# An antibody Fv against a bacterial DUF1971 domain-containing protein

The surface this Fv covers on the DUF1971 domain-containing protein combines strands, neighbouring loops and a short stretch of helix. It presents aromatic rings and prolines among polar and charged side chains.

Target sequence: MVLPYCSTPIFDEVTLPAALRSEHHTKAGVWGVIRVIEGRLKLTYLDPASEVILTPERSGLVLPEQPHFVEPLGAMRMQVDFYDQQPSL

Starting design: VH: QVQLVQSGAEVKKPGSSVKVSCKASGYIFDYDYISWVRQAPGQGLEYLGIIMPELDWTNYNEKFKGRVTITADKSTSTAYMELSSLRSEDTAVYYCARIRRRNRRYNDKKAVWGQGTMVTVSS VL: DVVMTQSPLSLPVTLGQPASISCRSSQSLLDSYGNIRLYWFQQRPGQSPRRLIYKASNRASGVPDRFSGSGSGTDFTLKISRVEAEDVGVYYCMQFDPSSLTFGQGTKLEIK

The two are predicted to dock like this:
């Protein structure tokens, strides 16, 4: 079983850091899993371009070096888990 | 292996500032928390604040808000703690520590502390 | 703000005898995942702190099995089943999450 080595604080639509709202990517060898605890969060991937709406029932996977950003869709709470191996969803 | 190496001891006058560095190695610096803690002579441990370098996300002990600034330089894997308006009661050993954020299934077994930086504030 | 209160603050113990340190928090340390955000640290004279116990009851790597932690909610205990000379130092309980980190006052353990 693959487990995260670190997780962010739980953020809401007010506290979500600007770094996550603008285009960014993880370092090589680092995966992210974006989990929504409440509400909805739009995850935008940039290469290739696509969008997915994240909910408590649908997490977002970010591959190493994959450019992306997120946008709250109203009130929400979320957390990101970081992995040094490919996680299972 | 995980290491935190801090800058050397400092002697400061009241009213000045000090900036202590903490160079990390042996792990992915960006995606983990660095905490800052101090210990005055003969006293217990006192939390100053924390940073997650990737997000430039900080949180400070309210007692020190307005006087403490914690930063990180991802390119050098180095965290910094700056304390301003120094007073004699700020004389202490300052530590950086990596207290890995726990996920709900596993325990963080790799807490690492820097060697400490003595800051002496005297006239 | 979570206040952590330790007792006793000074603990003289005869070599080979048990020792017990209590820690009380002003708020429950049980998170929504069922984990207890309570840690115990040991600081030997002249050294940096060392983690002994995490999640209230789990020994950190390299910590002898004579150390044990227990408790839940707001009341926690660190026990040393047989105190050895190397156990001299100050013991701290601590609570941690990314937004809050607080230490108890410390308990100084001495061999009498």

All structures and binding outcomes here are computed from modelled complexes rather than measured. Binder residues are marked HC (heavy chain) or LC (light chain), and unmarked residues belong to the target. Numbering is sequential along each chain. Each variant is built on, and compared with, the best design so far, called the working design.

## CDR-H2 beside the helix

If we introduce HC p.Leu55Phe, we see far looser predicted binding. The leucine rests against Thr8, Phe11 and Leu20. A rigid ring may fit there less well, but the variant cannot be placed reliably, so its contacts offer no explanation. Leucine stays.

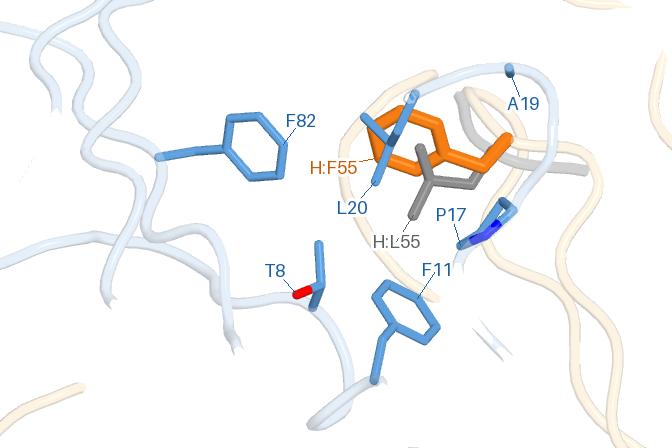
HC p.Leu55Phe near Thr8, Phe11, Leu20 and Phe82, with the old side chain gray, the new one orange and target residues blue. In every panel, a dashed line is a polar contact in that particular model; only those that persist from model to model count as bonds in the text.

## CDR-H3 and CDR-L3 along the target's N-terminal stretch

With HC p.Asn103Tyr and HC p.Arg105Trp together, modelled binding holds steady. The asparagine's packing against Pro4 gives way to a tyrosine that grazes Ser7, and the tryptophan loses the arginine's faint contact with Leu3. Neither ring appears to find a seat, and neither is kept.

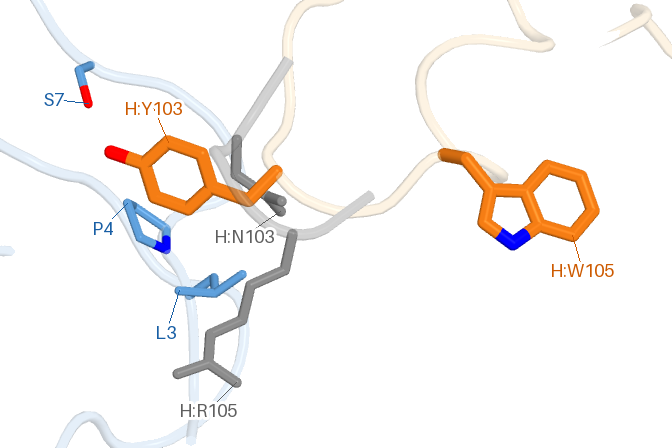
HC p.Asn103Tyr and HC p.Arg105Trp near Leu3, Pro4 and Ser7, with the old binder overlaid on the new pose.

Pairing HC p.Arg101Leu with LC p.Pro98Asn gives a predicted affinity gain. The arginine only brushes Tyr5, and the leucine has no stable contact in this model. The asparagine lies against Pro9, which the proline hardly reaches. That closer fit may help, but the two effects cannot be separated. Both substitutions enter the working design.

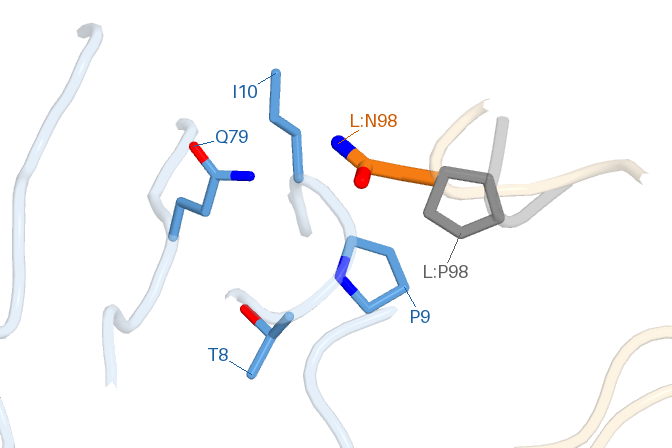
LC p.Pro98Asn near Thr8, Pro9, Ile10 and Gln79.

As far as predicted binding goes, HC p.Tyr106His is neutral. The tyrosine skims Gln85 and the histidine has no lasting partner, suggesting that little depends on this ring. Tyrosine stays.

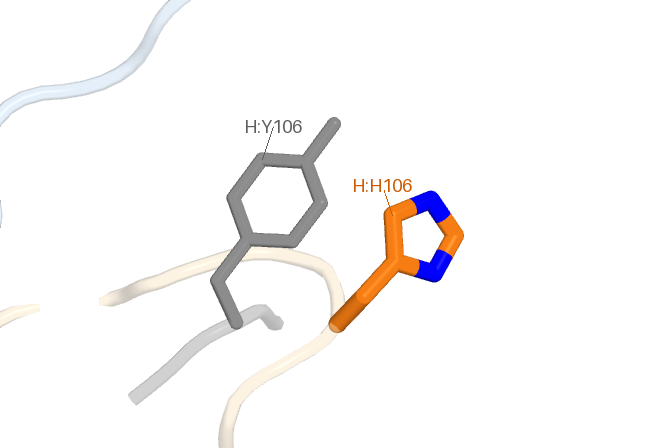
HC p.Tyr106His, with the old binder overlaid on the new pose and no target residue close enough to draw.

The binder carrying HC p.Arg104Asn roughly matches the working design in computed binding. The arginine's packing against Tyr5 disappears, while HC Tyr33 gains contact with Pro9, perhaps in compensation. The substitution is set aside.

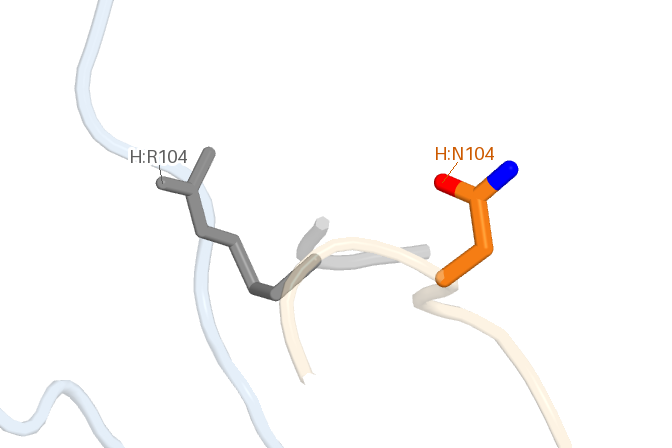
HC p.Arg104Asn, with the old binder superposed on the new pose and no target residue in drawing range.

## CDR-H2 over Pro9 and Phe11, with CDR-H3

In a word, the prediction for HC p.Trp57Tyr with HC p.Arg100Asn is worse. Tyrosine still meets Pro9 and Phe11, HC position 100 has no stable contact in either form, and HC Arg105 even gains a salt bridge to Asp84. The smaller ring may cover the hydrophobic patch less fully, although an indirect effect of losing the arginine is also possible. Neither substitution is kept.

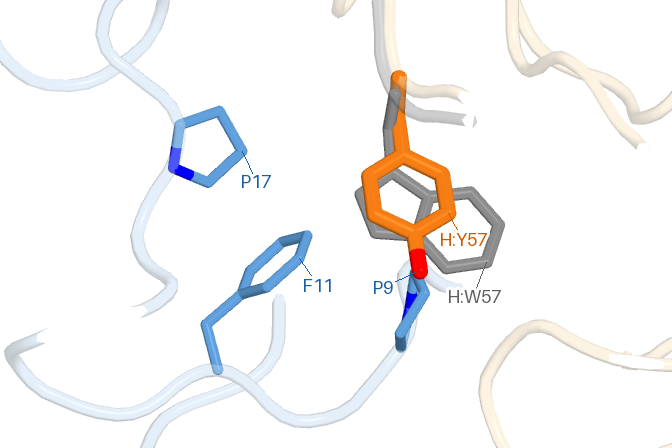
HC p.Trp57Tyr near Pro9, Phe11 and Pro17.

If we introduce HC p.Trp57Pro and HC p.Arg102Leu, we can expect much looser binding. Proline retains Phe11 but loses Pro9. The leucine trades the arginine's packing against Tyr5 for a backbone-to-backbone hydrogen bond with it and contact with Cys6. Elsewhere, HC Tyr106 reaches Asp84 and LC Tyr33 reaches Asp81, but HC Tyr31 lets go of Tyr5 and Lys27. Proline removes a broad ring and constrains the backbone, which could shift the interface, though neither substitution is tested alone. Both are dropped.

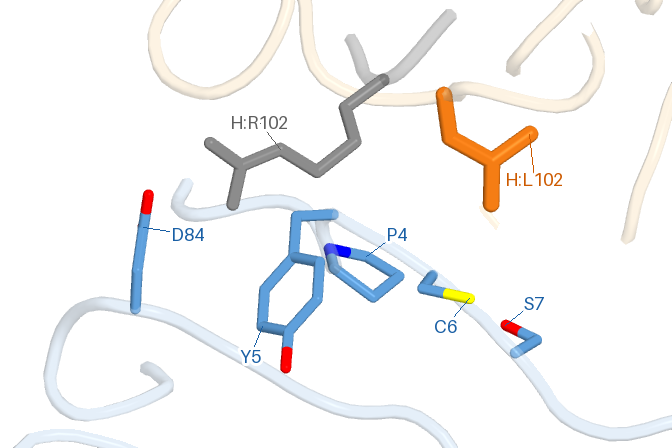
HC p.Arg102Leu near Pro4, Tyr5, Cys6 and Asp84.

## CDR-H1 along the Tyr5 to Ser7 strand

With HC p.Asp32Ser and HC p.Tyr33Lys, binding rises according to the model. The serine, like the aspartate, only grazes the strand. Lysine keeps the tyrosine's hydrogen bond to the Ser7 backbone but gives up packing against Cys6.

The surrounding contacts also rearrange. HC Asp30 leaves its salt bridge with Lys27 and makes a backbone hydrogen bond to Tyr5, against which HC Tyr31 no longer packs. HC Glu54 now pairs with Lys27, and HC Arg102 hydrogen-bonds to the Leu3 backbone. The benefit may lie in this wider network, and both substitutions are carried forward.

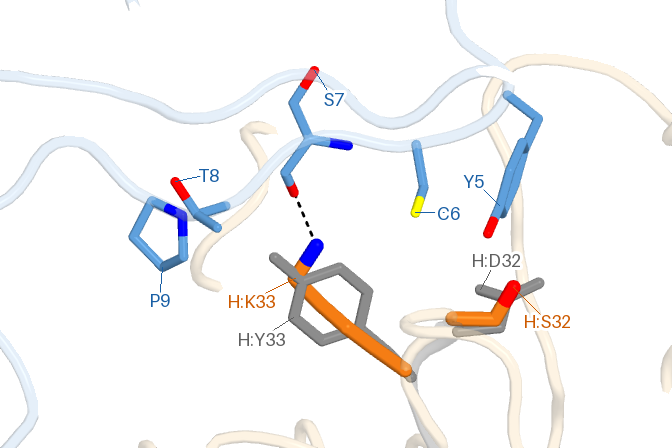
HC p.Asp32Ser and HC p.Tyr33Lys beside Tyr5 through Pro9.

## The CDR-H3 and CDR-L3 margins

The variant HC p.Asn103Asp yields a predicted affinity gain. Neither residue holds a stable target contact, so the contacts do not explain it. One possibility is that a negative charge steadies this arginine-rich loop. Aspartate joins the working design.

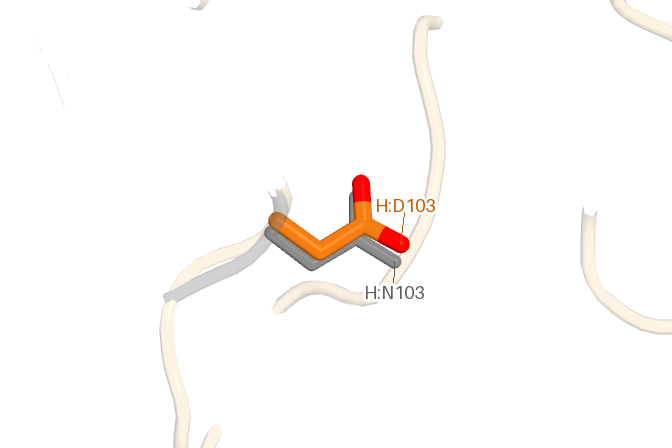
HC p.Asn103Asp, with no target residue near enough to draw.

For modelled binding, LC p.Ser99Thr is neutral. Threonine's extra methyl group turns a glancing contact with Pro9 into packing, apparently too small a change to matter. Serine stays.

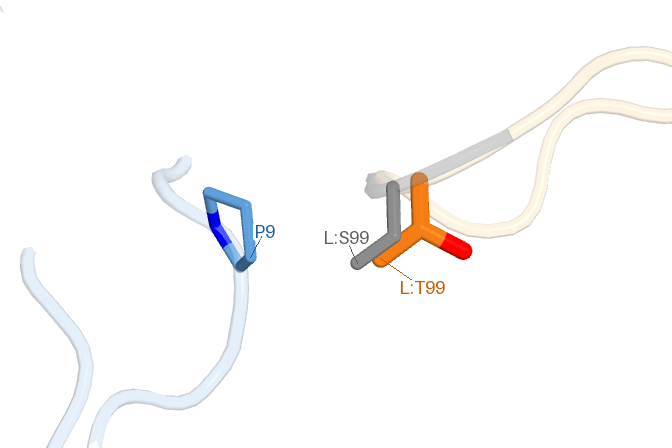
LC p.Ser99Thr beside Pro9.

## Around the Lys27 loop

The binder carrying HC p.Tyr31Ile falls far short of the working design in predicted binding. This CDR-H1 tyrosine nestles among Thr26, Lys27, Val30 and Phe82 and hydrogen-bonds to the Lys27 backbone. Isoleucine keeps none of this, probably because it lacks the ring's reach and the hydroxyl. Contacts from HC Ile28 to Lys27, HC Asp30 to Tyr5 and HC Met52 to Phe82 also vanish, while LC Ser99 gains packing against Pro9. Tyrosine stays.

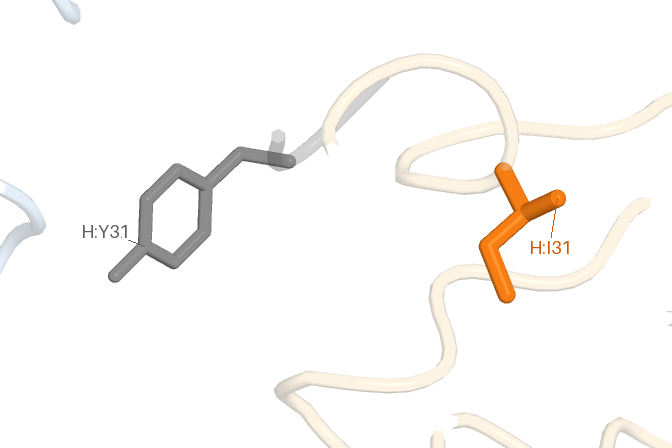
HC p.Tyr31Ile, with the old binder overlaid on the new pose and no target residue in drawing range.

Summed up in a word, the prediction for HC p.Glu54Asp is better. Aspartate keeps this CDR-H2 salt bridge to Lys27 without the glutamate's packing. HC Ile28 also stops packing against Lys27, while HC Phe29 gains a backbone hydrogen bond to it. The shorter acid may hold the same charge pair at a lower cost in flexibility. It is carried forward.

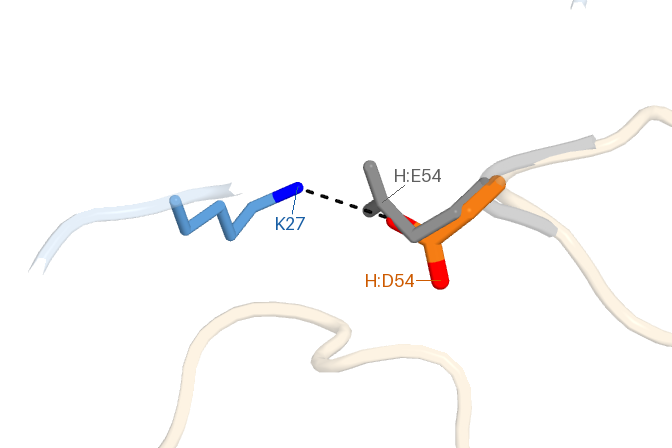
HC p.Glu54Asp beside Lys27.

## The surface around Thr8 and Phe82

If we introduce HC p.Leu55Phe into this updated working design, we see looser predicted binding. Leucine here contacts Phe11, Pro17 and Leu20, and phenylalanine exchanges Phe11 for Phe82. Losses in both backgrounds suggest that shape matters here as well as hydrophobicity. Leucine is retained.

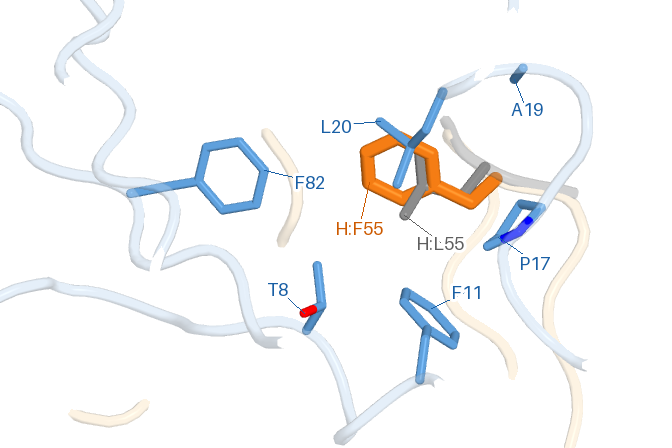
HC p.Leu55Phe among Phe11, Pro17, Leu20 and Phe82.

With HC p.Lys33Leu, modelled binding drops. Lysine hydrogen-bonds to the Ser7 backbone and lies against Pro9, whereas leucine merely brushes Cys6 and Ser7. HC Arg102 also loses its hydrogen bond to the Pro4 backbone. Unlike lysine and the earlier tyrosine, leucine has no side-chain donor, a plausible reason for the loss. Lysine stays.

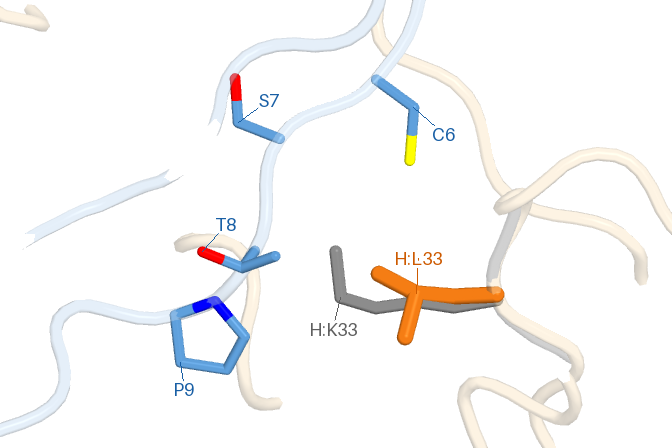
HC p.Lys33Leu beside Cys6, Ser7, Thr8 and Pro9.

The variant HC p.Met52Tyr brings a large predicted affinity loss. The flexible CDR-H2 methionine spans Thr8 and Phe82, while tyrosine meets Pro9 instead. New contacts link HC Trp57 to Pro17, HC Leu101 to Pro4 and LC Asn98 to Thr8, but HC Tyr31 loses Val30 and Lys27, including its hydrogen bond. The bulky ring seems to push the binder out of register. Methionine stays.

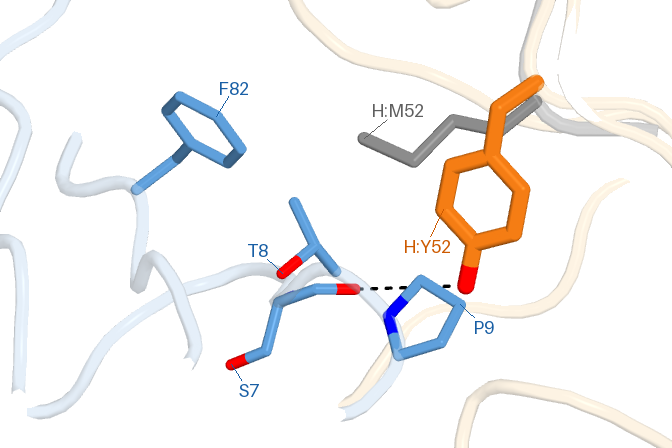
HC p.Met52Tyr near Ser7, Thr8, Pro9 and Phe82.

## The whole interface

The best design carries HC p.Asp32Ser, HC p.Tyr33Lys, HC p.Glu54Asp, HC p.Arg101Leu, HC p.Asn103Asp and LC p.Pro98Asn. It is predicted to bind far better than the start, with a confidently modelled interface.

Final design: VH: QVQLVQSGAEVKKPGSSVKVSCKASGYIFDYSKISWVRQAPGQGLEYLGIIMPDLDWTNYNEKFKGRVTITADKSTSTAYMELSSLRSEDTAVYYCARIRLRDRRYNDKKAVWGQGTMVTVSS VL: DVVMTQSPLSLPVTLGQPASISCRSSQSLLDSYGNIRLYWFQQRPGQSPRRLIYKASNRASGVPDRFSGSGSGTDFTLKISRVEAEDVGVYYCMQFDNSSLTFGQGTKLEIK

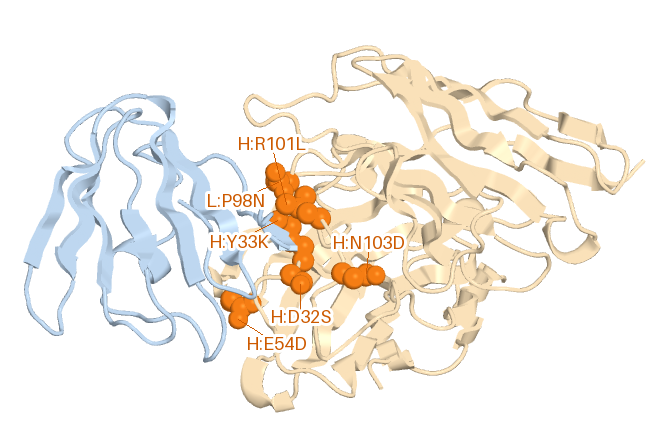
The final complex, with the target pale blue, the binder pale orange and side chains that differ from the start as orange spheres.

The predictions favor an interface centred on CDR-H1 and CDR-H2. Its packing comes from a tyrosine at HC 31 that reaches the Lys27 loop, a flexible methionine at HC 52 against Thr8 and Phe82, a leucine at HC 55 beside the helix, and probably a broad tryptophan at HC 57 over Pro9 and Phe11. Its polar positions suit a long hydrogen-bond donor at HC 33 for the Ser7 backbone and a short acid at HC 54 for Lys27.

In the final model, CDR-H3 adds HC Leu101 along Tyr5 and Cys6, salt bridges from HC Arg102 and HC Arg104 to Asp84, and HC Arg105 against Gln85. LC Tyr33 meets Arg35, and LC Asn98 meets Ser7. The individual value of these contacts is less certain, while aspartate is favored at HC 103 without a direct partner.

Extra aromatic bulk at HC 103 and HC 105 brings no computed benefit. The predictions disfavor phenylalanine at HC 55, tyrosine at HC 52, branched aliphatic replacements at HC 31 and HC 33, and changes that pull HC Tyr31 away from Lys27.